Designing a minibinder against a Fis family transcriptional regulator

The target is a Fis family transcriptional regulator from Burkholderiaceae, and the sequence used here may be a single domain of it.

Target sequence: MPANRKTRKPYIARSKRKDITSFLFEGNAPLDNSTRTAILTAVHAAALSISRGENVKSAWHTVVNALNIAQILCEEAGNGKVGLEVVYAAQNAMIDAAERFHATGRLVFGAGGLPAMNSGIDLFEQLIETVTKLQYTRAAGESVRRNESGKVVMVRNSGGTKRFELRAA

The site on the target has two parts. Strands and loops near the C terminus, roughly G150 to A169, offer backbone for hydrogen bonding, hydrophobic residues such as M154 and F164, and basic residues such as R156, K162 and R167. Beside them lies a helical surface that includes K57, W60, H61, I95 and A98.

The starting design is a minibinder of 67 residues: VQIILPVDSDNVRVELDSSDATVTHTVEDGKVYVTLTNQKLYKLYRIRVFVDGELENTFEVFMFESN

Predicted complex (target, then binder):
């Protein structure tokens, strides 16, 4: 009798079980270079598109998604408060620009806005160079979970020290 | 949007800085569950959570259309 590692077909448990074992083992490793490069290329391309005024809605979402992931990673880090200050400043710039876009049709940053956005992107880059695959995957999944019915949701603690959680409505 | 925050007391008051959306809360098992509904897109909302009359946390919520 061959060692039967197969799981039952209707549930695809065998595949799920192997994924769980692989996930636990590989999740402690850093992100591979190819994945990090793809993510960072997309974010930097979006930042460039924003500064050129091209595809600004799509580019805005790309940068904001990265900043939301950075926010979650900083919230989960034991020494993440300094990182949160950088993330919040970048998010403020993105919020200000989005409000102007809504009012005028143009994504325009105020004084110091693009530098703040770029500092947030630099922090995001530093974070994904240091976190494990598990940490990144969890933060990215949580960022998507926070969105509601196709809307990007930013929630942040601007006063107080206690951690919070979000439940999607 | 629902924010969940641990609290040391069930004497909780929640304030929203705007009248064009609705905030509600419940307290259960040492946590307050704060729910914001009817919020407008492209508007920053501030929610203040008070526990025993003192400000515990301020939360900011901003929503934008997805593409």
């Amino acid at each position: 009798m061959p060692a039967n590692r197969k799981t039952r077909k209707p549930y695809i448990a065998r595949s799920k079980r192997k994924d769980i074992t692989s996930f636990l083992f590989e999740g402690n490793a850093p992100l591979d270079n190819s994945t990090r490069t793809a993510i960072l290329t997309a974010v930097h391309a979006a930042a460039l598109s924003i500064s050129r005024g091209e595809n600004v809605k799509s580019a805005w979402h790309t940068v904001v998604n990265a900043l939301n992931i950075a926010q979650i990673l900083c919230e989960e880090a034991g020494n993440g408060k300094v990182g949160l200050e950088v993330v919040y400043a970048a998010q403020n710039a993105m919020i200000d620009a989005a409000e102007r876009f809504h009012a005028t049709g143009r994504l325009v940053f105020g004084a110091g806005g693009l530098p703040a956005m770029n500092s947030g992107i630099d922090l995001f880059e530093q974070l994904i160079e240091t976190v494990t695959k598990l940490q990144y995957t969890r933060a990215a999944g949580e960022s998507v979970r926070r969105n509601e019915s196709g809307k990007v949701v930013m929630v942040r603690n601007s006063g107080g020290t206690k951690r919070f959680e979000l439940r999607a409505a | 949007v629902q924010i969940i925050l641990p609290v040391d007391s069930d004497n909780v008051r929640v304030e929203l800085d705007s009248s064009d959306a609705t905030v509600t809360h419940t307290v259960e098992d040492g946590k307050v569950y704060v729910t914001l509904t009817n919020q407008k897109l492209y508007k920053l909302y501030r929610i203040r959570v008070f526990v025993d009359g003192e400000l515990e946390n301020t939360f900011e919520v901003f929503m934008f259309e997805s593409n």

The binder's first strand pairs with target E165 and R167, while its sixth strand and the tail that follows run along target G150 to G159. Each round mutates the current lead, the best design so far, and is judged against it. All structures and outcomes are computed, so a prediction rather than an assay settles each comparison.

Round 1 tries Y42L+F62D, and predicted affinity is far lower. In the starting design, binder Y42 rests against target H102, and binder F62 sits against target W60, I95 and A98 while its backbone pairs with M154. The variant has no reliable pose. A carboxylate on that hydrophobic patch is a plausible cause, but this round cannot separate the two mutations.

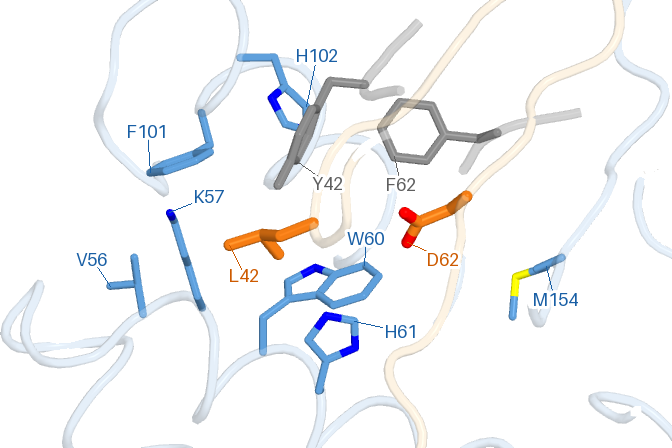
Binder mutations Y42L+F62D with target W60, H61, H102 and M154, showing old side chains in gray, new ones in orange and target residues in blue. Each close-up shows one of several predicted models, with close polar atoms joined by dashes; the discussion ignores those that don't recur across predictions.

Round 2, D8K+E60K, is strongly disfavored by the calculation. Binder D8, in a loop, forms a salt bridge with target K162, and binder E60, on the sixth strand, forms one with target R156. The variant cannot be placed with confidence. Both mutations probably turn attraction into repulsion, though their shares of the loss are unknown.

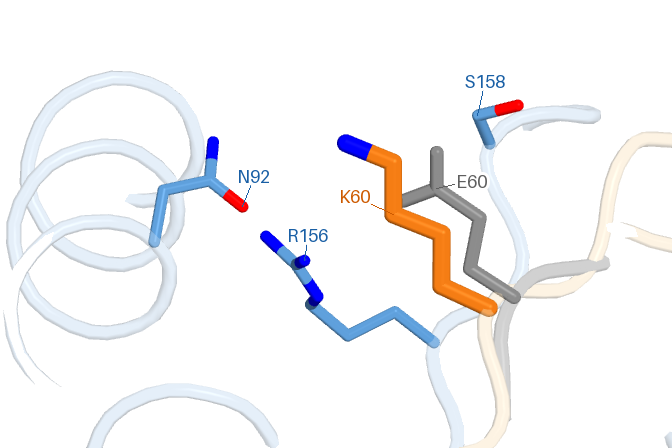
Binder mutation E60K with target N92, R156 and S158.

In round 3, F62E is made alone, and predicted affinity decreases sharply. No dependable pose remains. A single change at binder position 62 is thus enough to undo the modelled complex, presumably because glutamate is costly to strip of water and cannot replace a phenyl ring against target W60, I95 and A98.

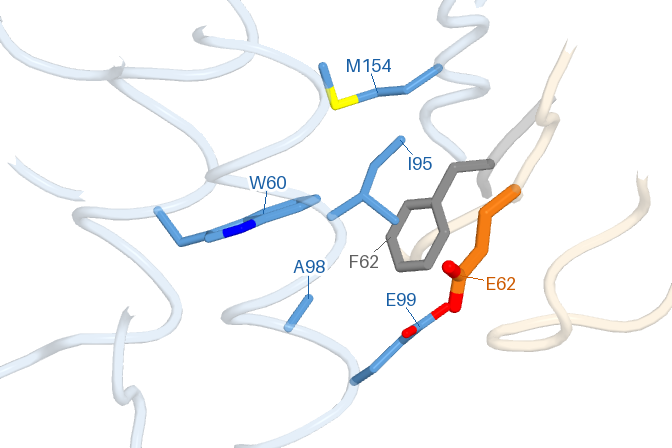
Binder mutation F62E with target W60, I95, A98, E99 and M154.

Round 4 tests F62L, for which predicted affinity is lower. Leucine keeps the backbone pairing with target M154 and still touches I95, but it no longer reaches W60 or A98. Binder E65 also loses its salt bridge to target K57. Hydrophobic character appears sufficient to preserve the pose, while the larger ring covers the patch better.

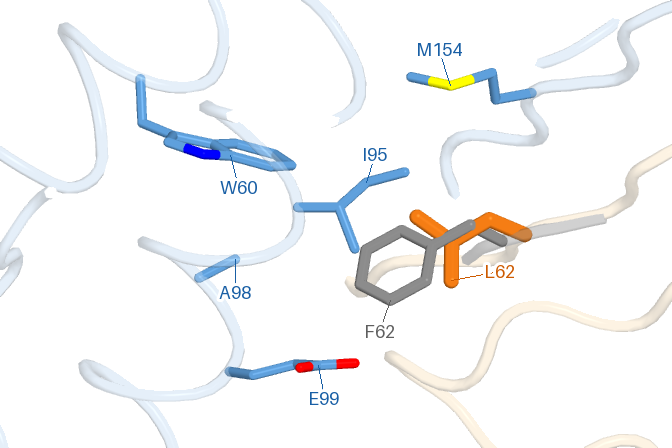
Binder mutation F62L beside target W60, I95, A98 and M154.

With T58W in round 5, predicted affinity is about the same. Binder T58, on the sixth strand, hydrogen bonds backbone to backbone with target S158 and G159. Tryptophan keeps that pairing and adds packing against both. Elsewhere, binder L44 gains contact with target I95 and binder Q2 loses its packing on target R167. The changes bring no net benefit, and threonine stays.

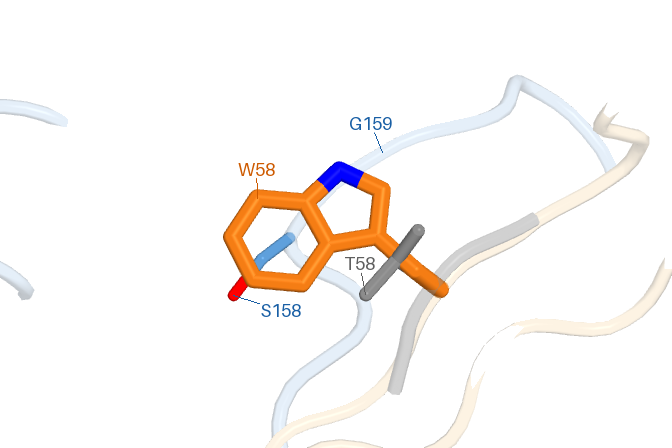
Binder mutation T58W with target S158 and G159.

Round 6 introduces F62R, and predicted affinity is much lower. The ring that lay against target W60, I95 and A98 is gone, and the calculation finds no trustworthy arrangement. Since arginine fares as badly as glutamate, the patch seems to reject charge of either sign.

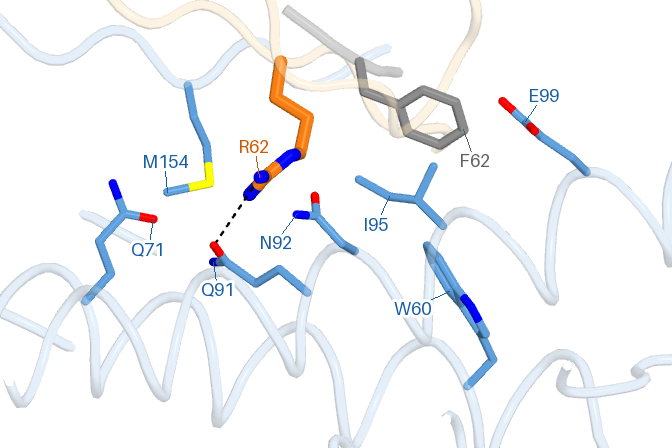
Binder mutation F62R with target W60, N92, I95, E99 and M154.

Round 7 combines F62N+E65I, which the calculation heavily disfavors. Besides removing the ring, this replaces binder E65, a tail residue with a salt bridge to target K57 and a backbone hydrogen bond to target H61. The pose is too uncertain to yield new contacts. A small polar residue at position 62 could explain the result, but the effect of E65I is not isolated.

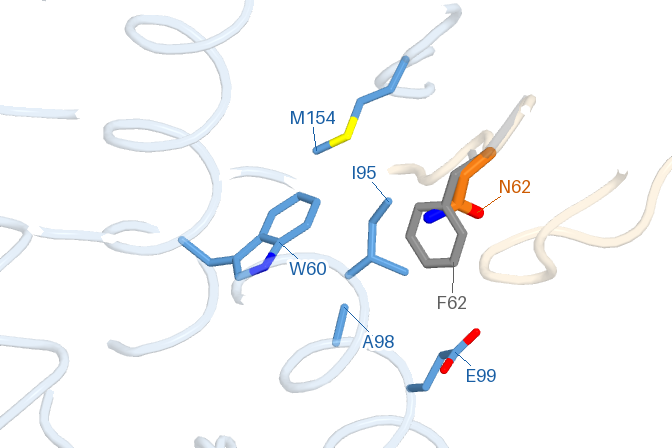
Binder mutation F62N, laid onto the earlier design's pose, with target W60, I95, A98 and M154.

In round 8 the mutation is E60A, and predicted affinity decreases. Binder E60 pairs with the backbone of target R156, forms a salt bridge with its side chain and leans on S158. The alanine variant has no reliable pose. Alanine introduces no repelling charge, so the loss suggests that the glutamate side chain is useful in itself.

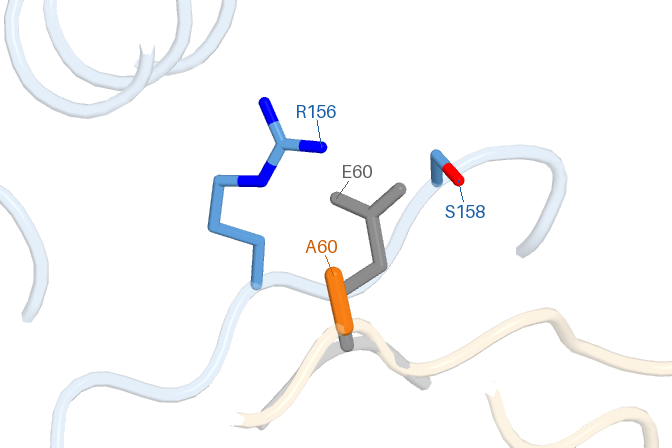
Binder mutation E60A with target R156 and S158.

Round 9, P6K, leaves predicted affinity essentially unchanged. Binder P6, on the first strand, has a backbone hydrogen bond to target K162, and lysine keeps it. A contact made through the main chain may explain why so different a side chain is tolerated. The mutation is not kept.

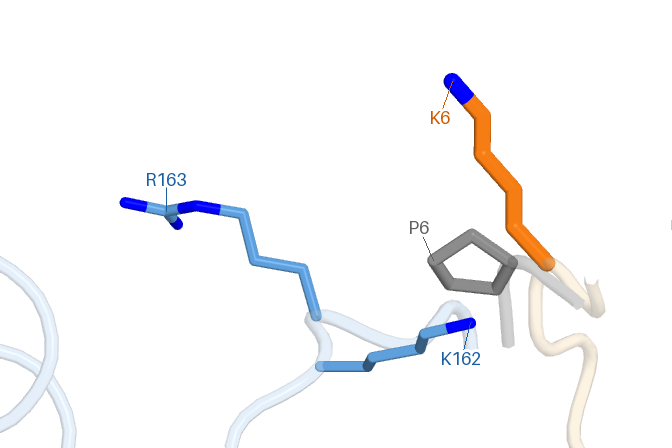
Binder mutation P6K with target K162 and R163.

Round 10 tries E60Y, and predicted affinity is lower. Tyrosine retains the backbone pairing with target R156 and lies against that residue, but the salt bridge is gone. Binder Q2, E56 and T58 also lose contacts with target R167, K162 and G159, respectively. Aromatic packing apparently cannot substitute for the negative charge. The starting design is still the current lead.

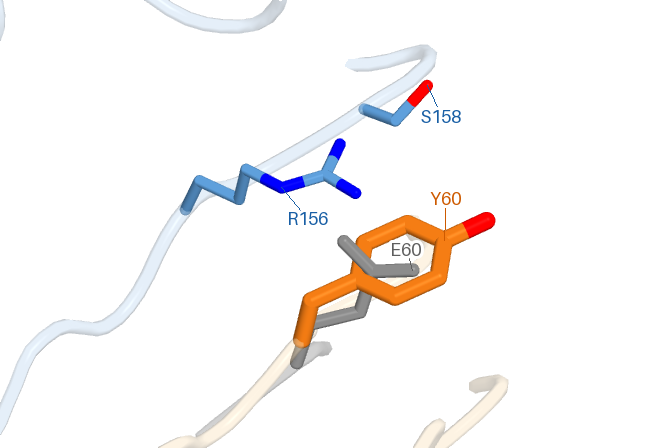
Binder mutation E60Y beside target R156 and S158.

Round 11 tries Q2M, and predicted affinity is higher. On the binder's first strand, both residues pair with the backbone of target R167 and rest against it. Methionine gives up glutamine's additional hydrogen bond, and binder F62 loses touch with target A98. A flexible nonpolar chain may suit the aliphatic stem of the arginine better than an amide does. Q2M enters the current lead.

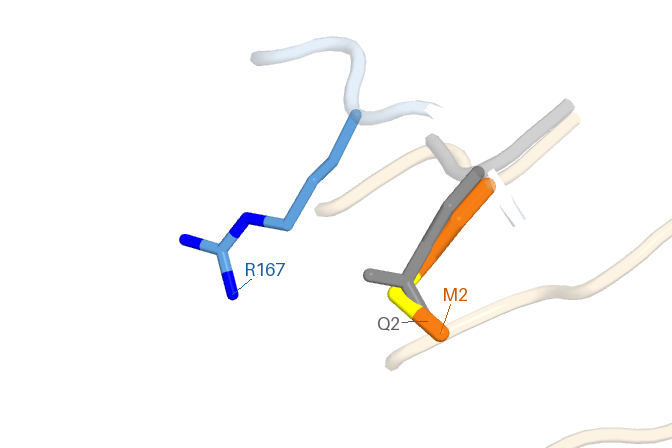
Binder mutation Q2M with target R167.

N57A, in round 12, is favored by the calculation. Binder N57, on the sixth strand, hydrogen bonds to target N157, which alanine only grazes. However, binder T58 gains a backbone hydrogen bond to N157 while losing its pairing with target G159, and binder P6 and F62 gain packing on target K162 and A98, respectively. Binder D8 loses its salt bridge, and binder V1 its contact with target V153. The smaller residue may let the strand settle differently. N57A is carried forward.

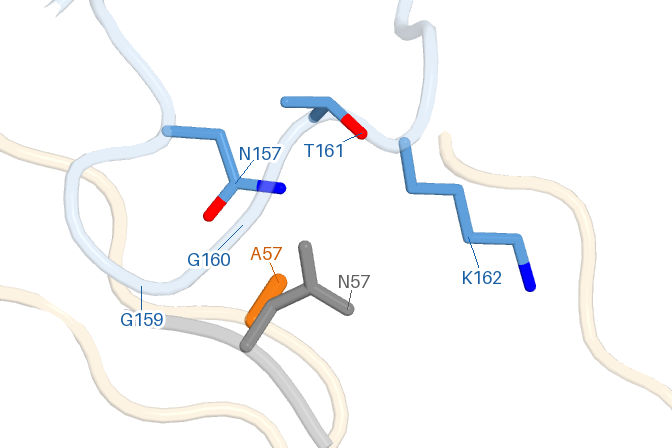
Binder mutation N57A with target N157, G159 and K162.

Round 13 returns to T58W, now on a lead carrying Q2M+N57A, and predicted affinity decreases. Tryptophan lies along target R156, N157 and S158, but the backbone hydrogen bond to N157 disappears. Binder P6 lets go of target K162 and binder E60 stops packing on target S158, although binder L44 and F62 gain contacts. A mutation that was neutral earlier is now costly, perhaps because it disturbs the arrangement that came with N57A. It is dropped.

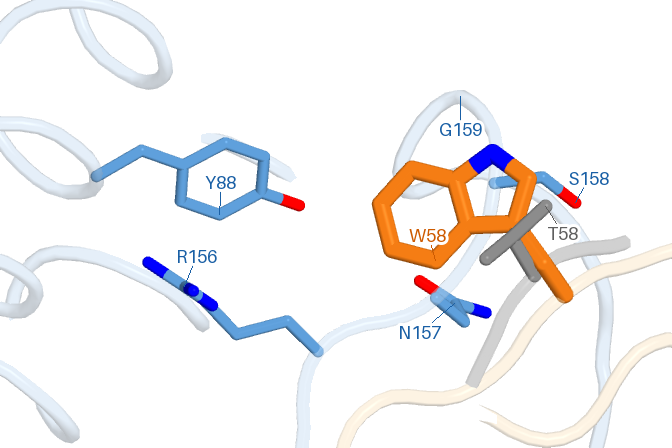
Binder mutation T58W with target R156, N157, S158 and G159.

Round 14 makes M63F+S66P, and predicted affinity increases. At the end of the binder's sixth strand, phenylalanine meets target K151 and V152 just as methionine did. In the tail, proline hardly reaches the target, like the serine before it. Binder F62 gains contact with target V153, while binder P6 and Y42 lose some packing. These contacts do not clearly explain the gain. Stiffer residues might help, but neither mutation can be credited alone, and both join the current lead.

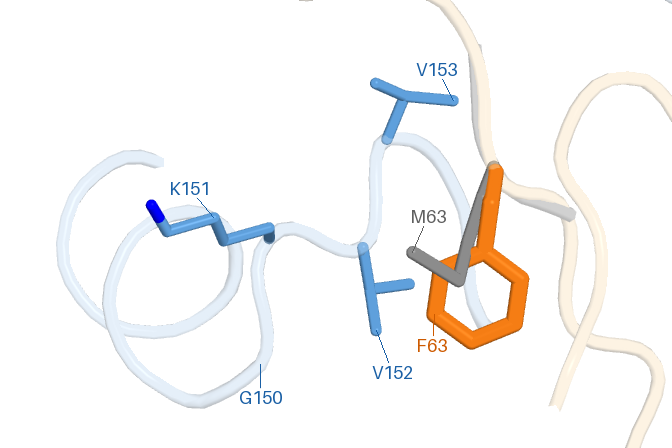
Binder mutation M63F with target G150, K151, V152 and V153.

Round 15, L44R, is disfavored by the calculation. Binder L44 lies in a loop against target I95. Arginine keeps that contact and adds a salt bridge to target D96, but it also brings positive charge close to target R156. That repulsion may outweigh the new bridge, so a charge has to be judged against all its neighbors. Leucine stays.

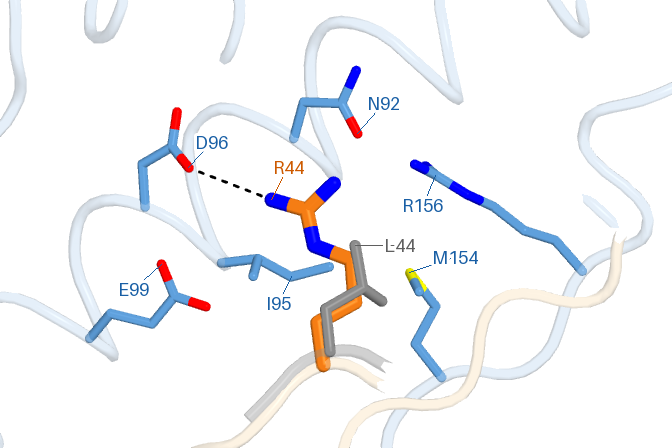
Binder mutation L44R with target I95, D96 and R156.

For I4W+L44Y in round 16, predicted affinity is far lower. Binder I4, on the first strand, packs against target E165 and R167. Tryptophan keeps the backbone pairing and packing with E165 but loses R167, while tyrosine at binder position 44 still touches target I95. Binder F64 loses contact with target H61, although binder L41 and F62 gain contacts. Extra bulk may strain the fit, but the contacts do not account for so large a drop or assign it to either mutation. Neither is kept.

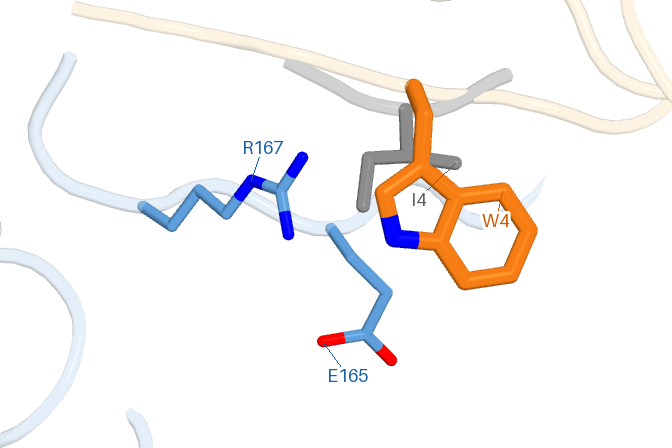
Binder mutation I4W with target E165 and R167.

In round 17 the mutation is F64A, and predicted affinity is higher. Binder F64, just past the sixth strand, touches target K57, W60, H61, A98, F101 and V153. Alanine retains only W60 and V153, but gains a backbone hydrogen bond with target K151. Binder P66 now packs against K151 too, and binder F62 reaches target E99. Removing the ring may let the tail lie better along the target, which would make backbone fit more valuable here than broad side chain contact. F64A is added to the current lead.

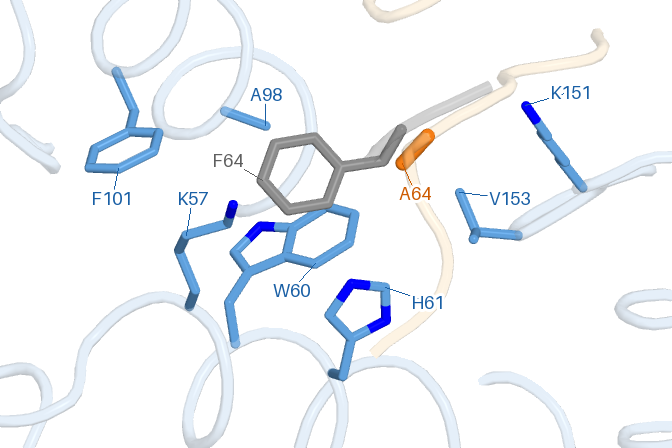
Binder mutation F64A with target W60, H61, K151 and V153.

Round 18 tests V61F, and predicted affinity decreases. Binder V61, on the sixth strand, touches target V152, whereas phenylalanine contacts V155 and L166 instead. Valine's compact, branched shape suits a strand and may fit this spot better, though the exchange of contacts alone does not establish why. Valine is retained.

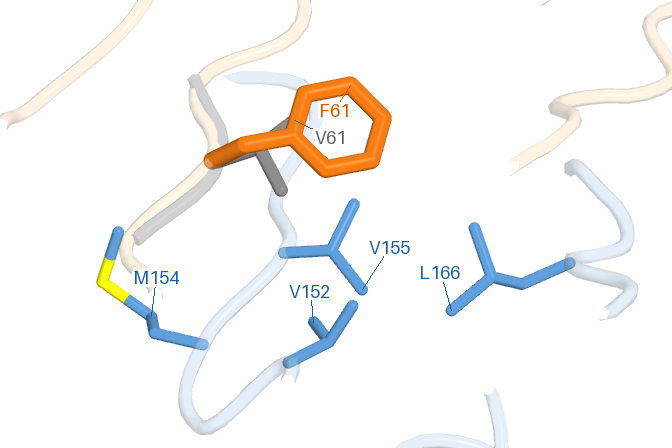
Binder mutation V61F with target V152, M154, V155 and L166.

The best design overall is the lead from round 17, carrying Q2M+N57A+M63F+F64A+S66P. Its predicted affinity is far higher than that of the starting design, and its interface is modelled with confidence.

Final sequence: VMIILPVDSDNVRVELDSSDATVTHTVEDGKVYVTLTNQKLYKLYRIRVFVDGELEATFEVFFAEPN

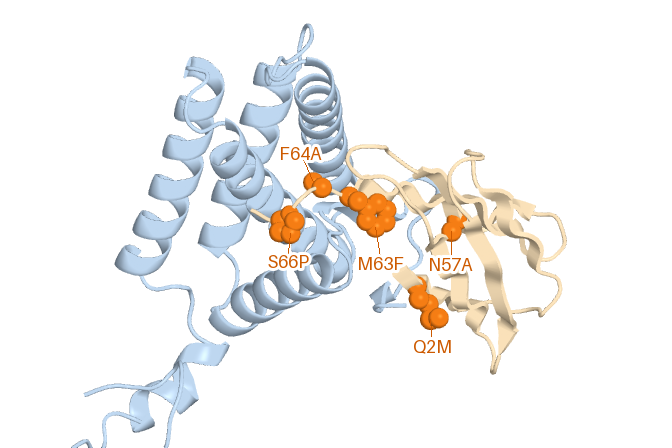
The whole final complex, with the target pale blue, the binder pale orange and side chains that differ from the start shown as orange spheres.

Against this target, the predictions favor a binder that pairs backbone to backbone along both of its interface strands. Binder positions 2 and 4 pair with target R167 and E165, and binder positions 58, 60, 62 and 64 follow the target from S158 back to K151. The clearest side chain preferences are phenylalanine at 62, covering target W60, I95 and A98, and glutamate at 60, facing target R156. Binder I3 and F59 against target F164, and binder E56 against target K162, support the modelled interface but are untested by mutation.

Around this core, the calculation prefers nonpolar methionine at binder position 2, small alanines at 57 and 64, and phenylalanine at 63 together with proline at 66. Position 6 accepts either proline or lysine. The changes to avoid, as far as these predictions go, are a charged or smaller residue at 62, loss of the acid at 60, arginine at 44 near target R156, large aromatic rings at 58 or 61, and the combination of tryptophan at 4 with tyrosine at 44.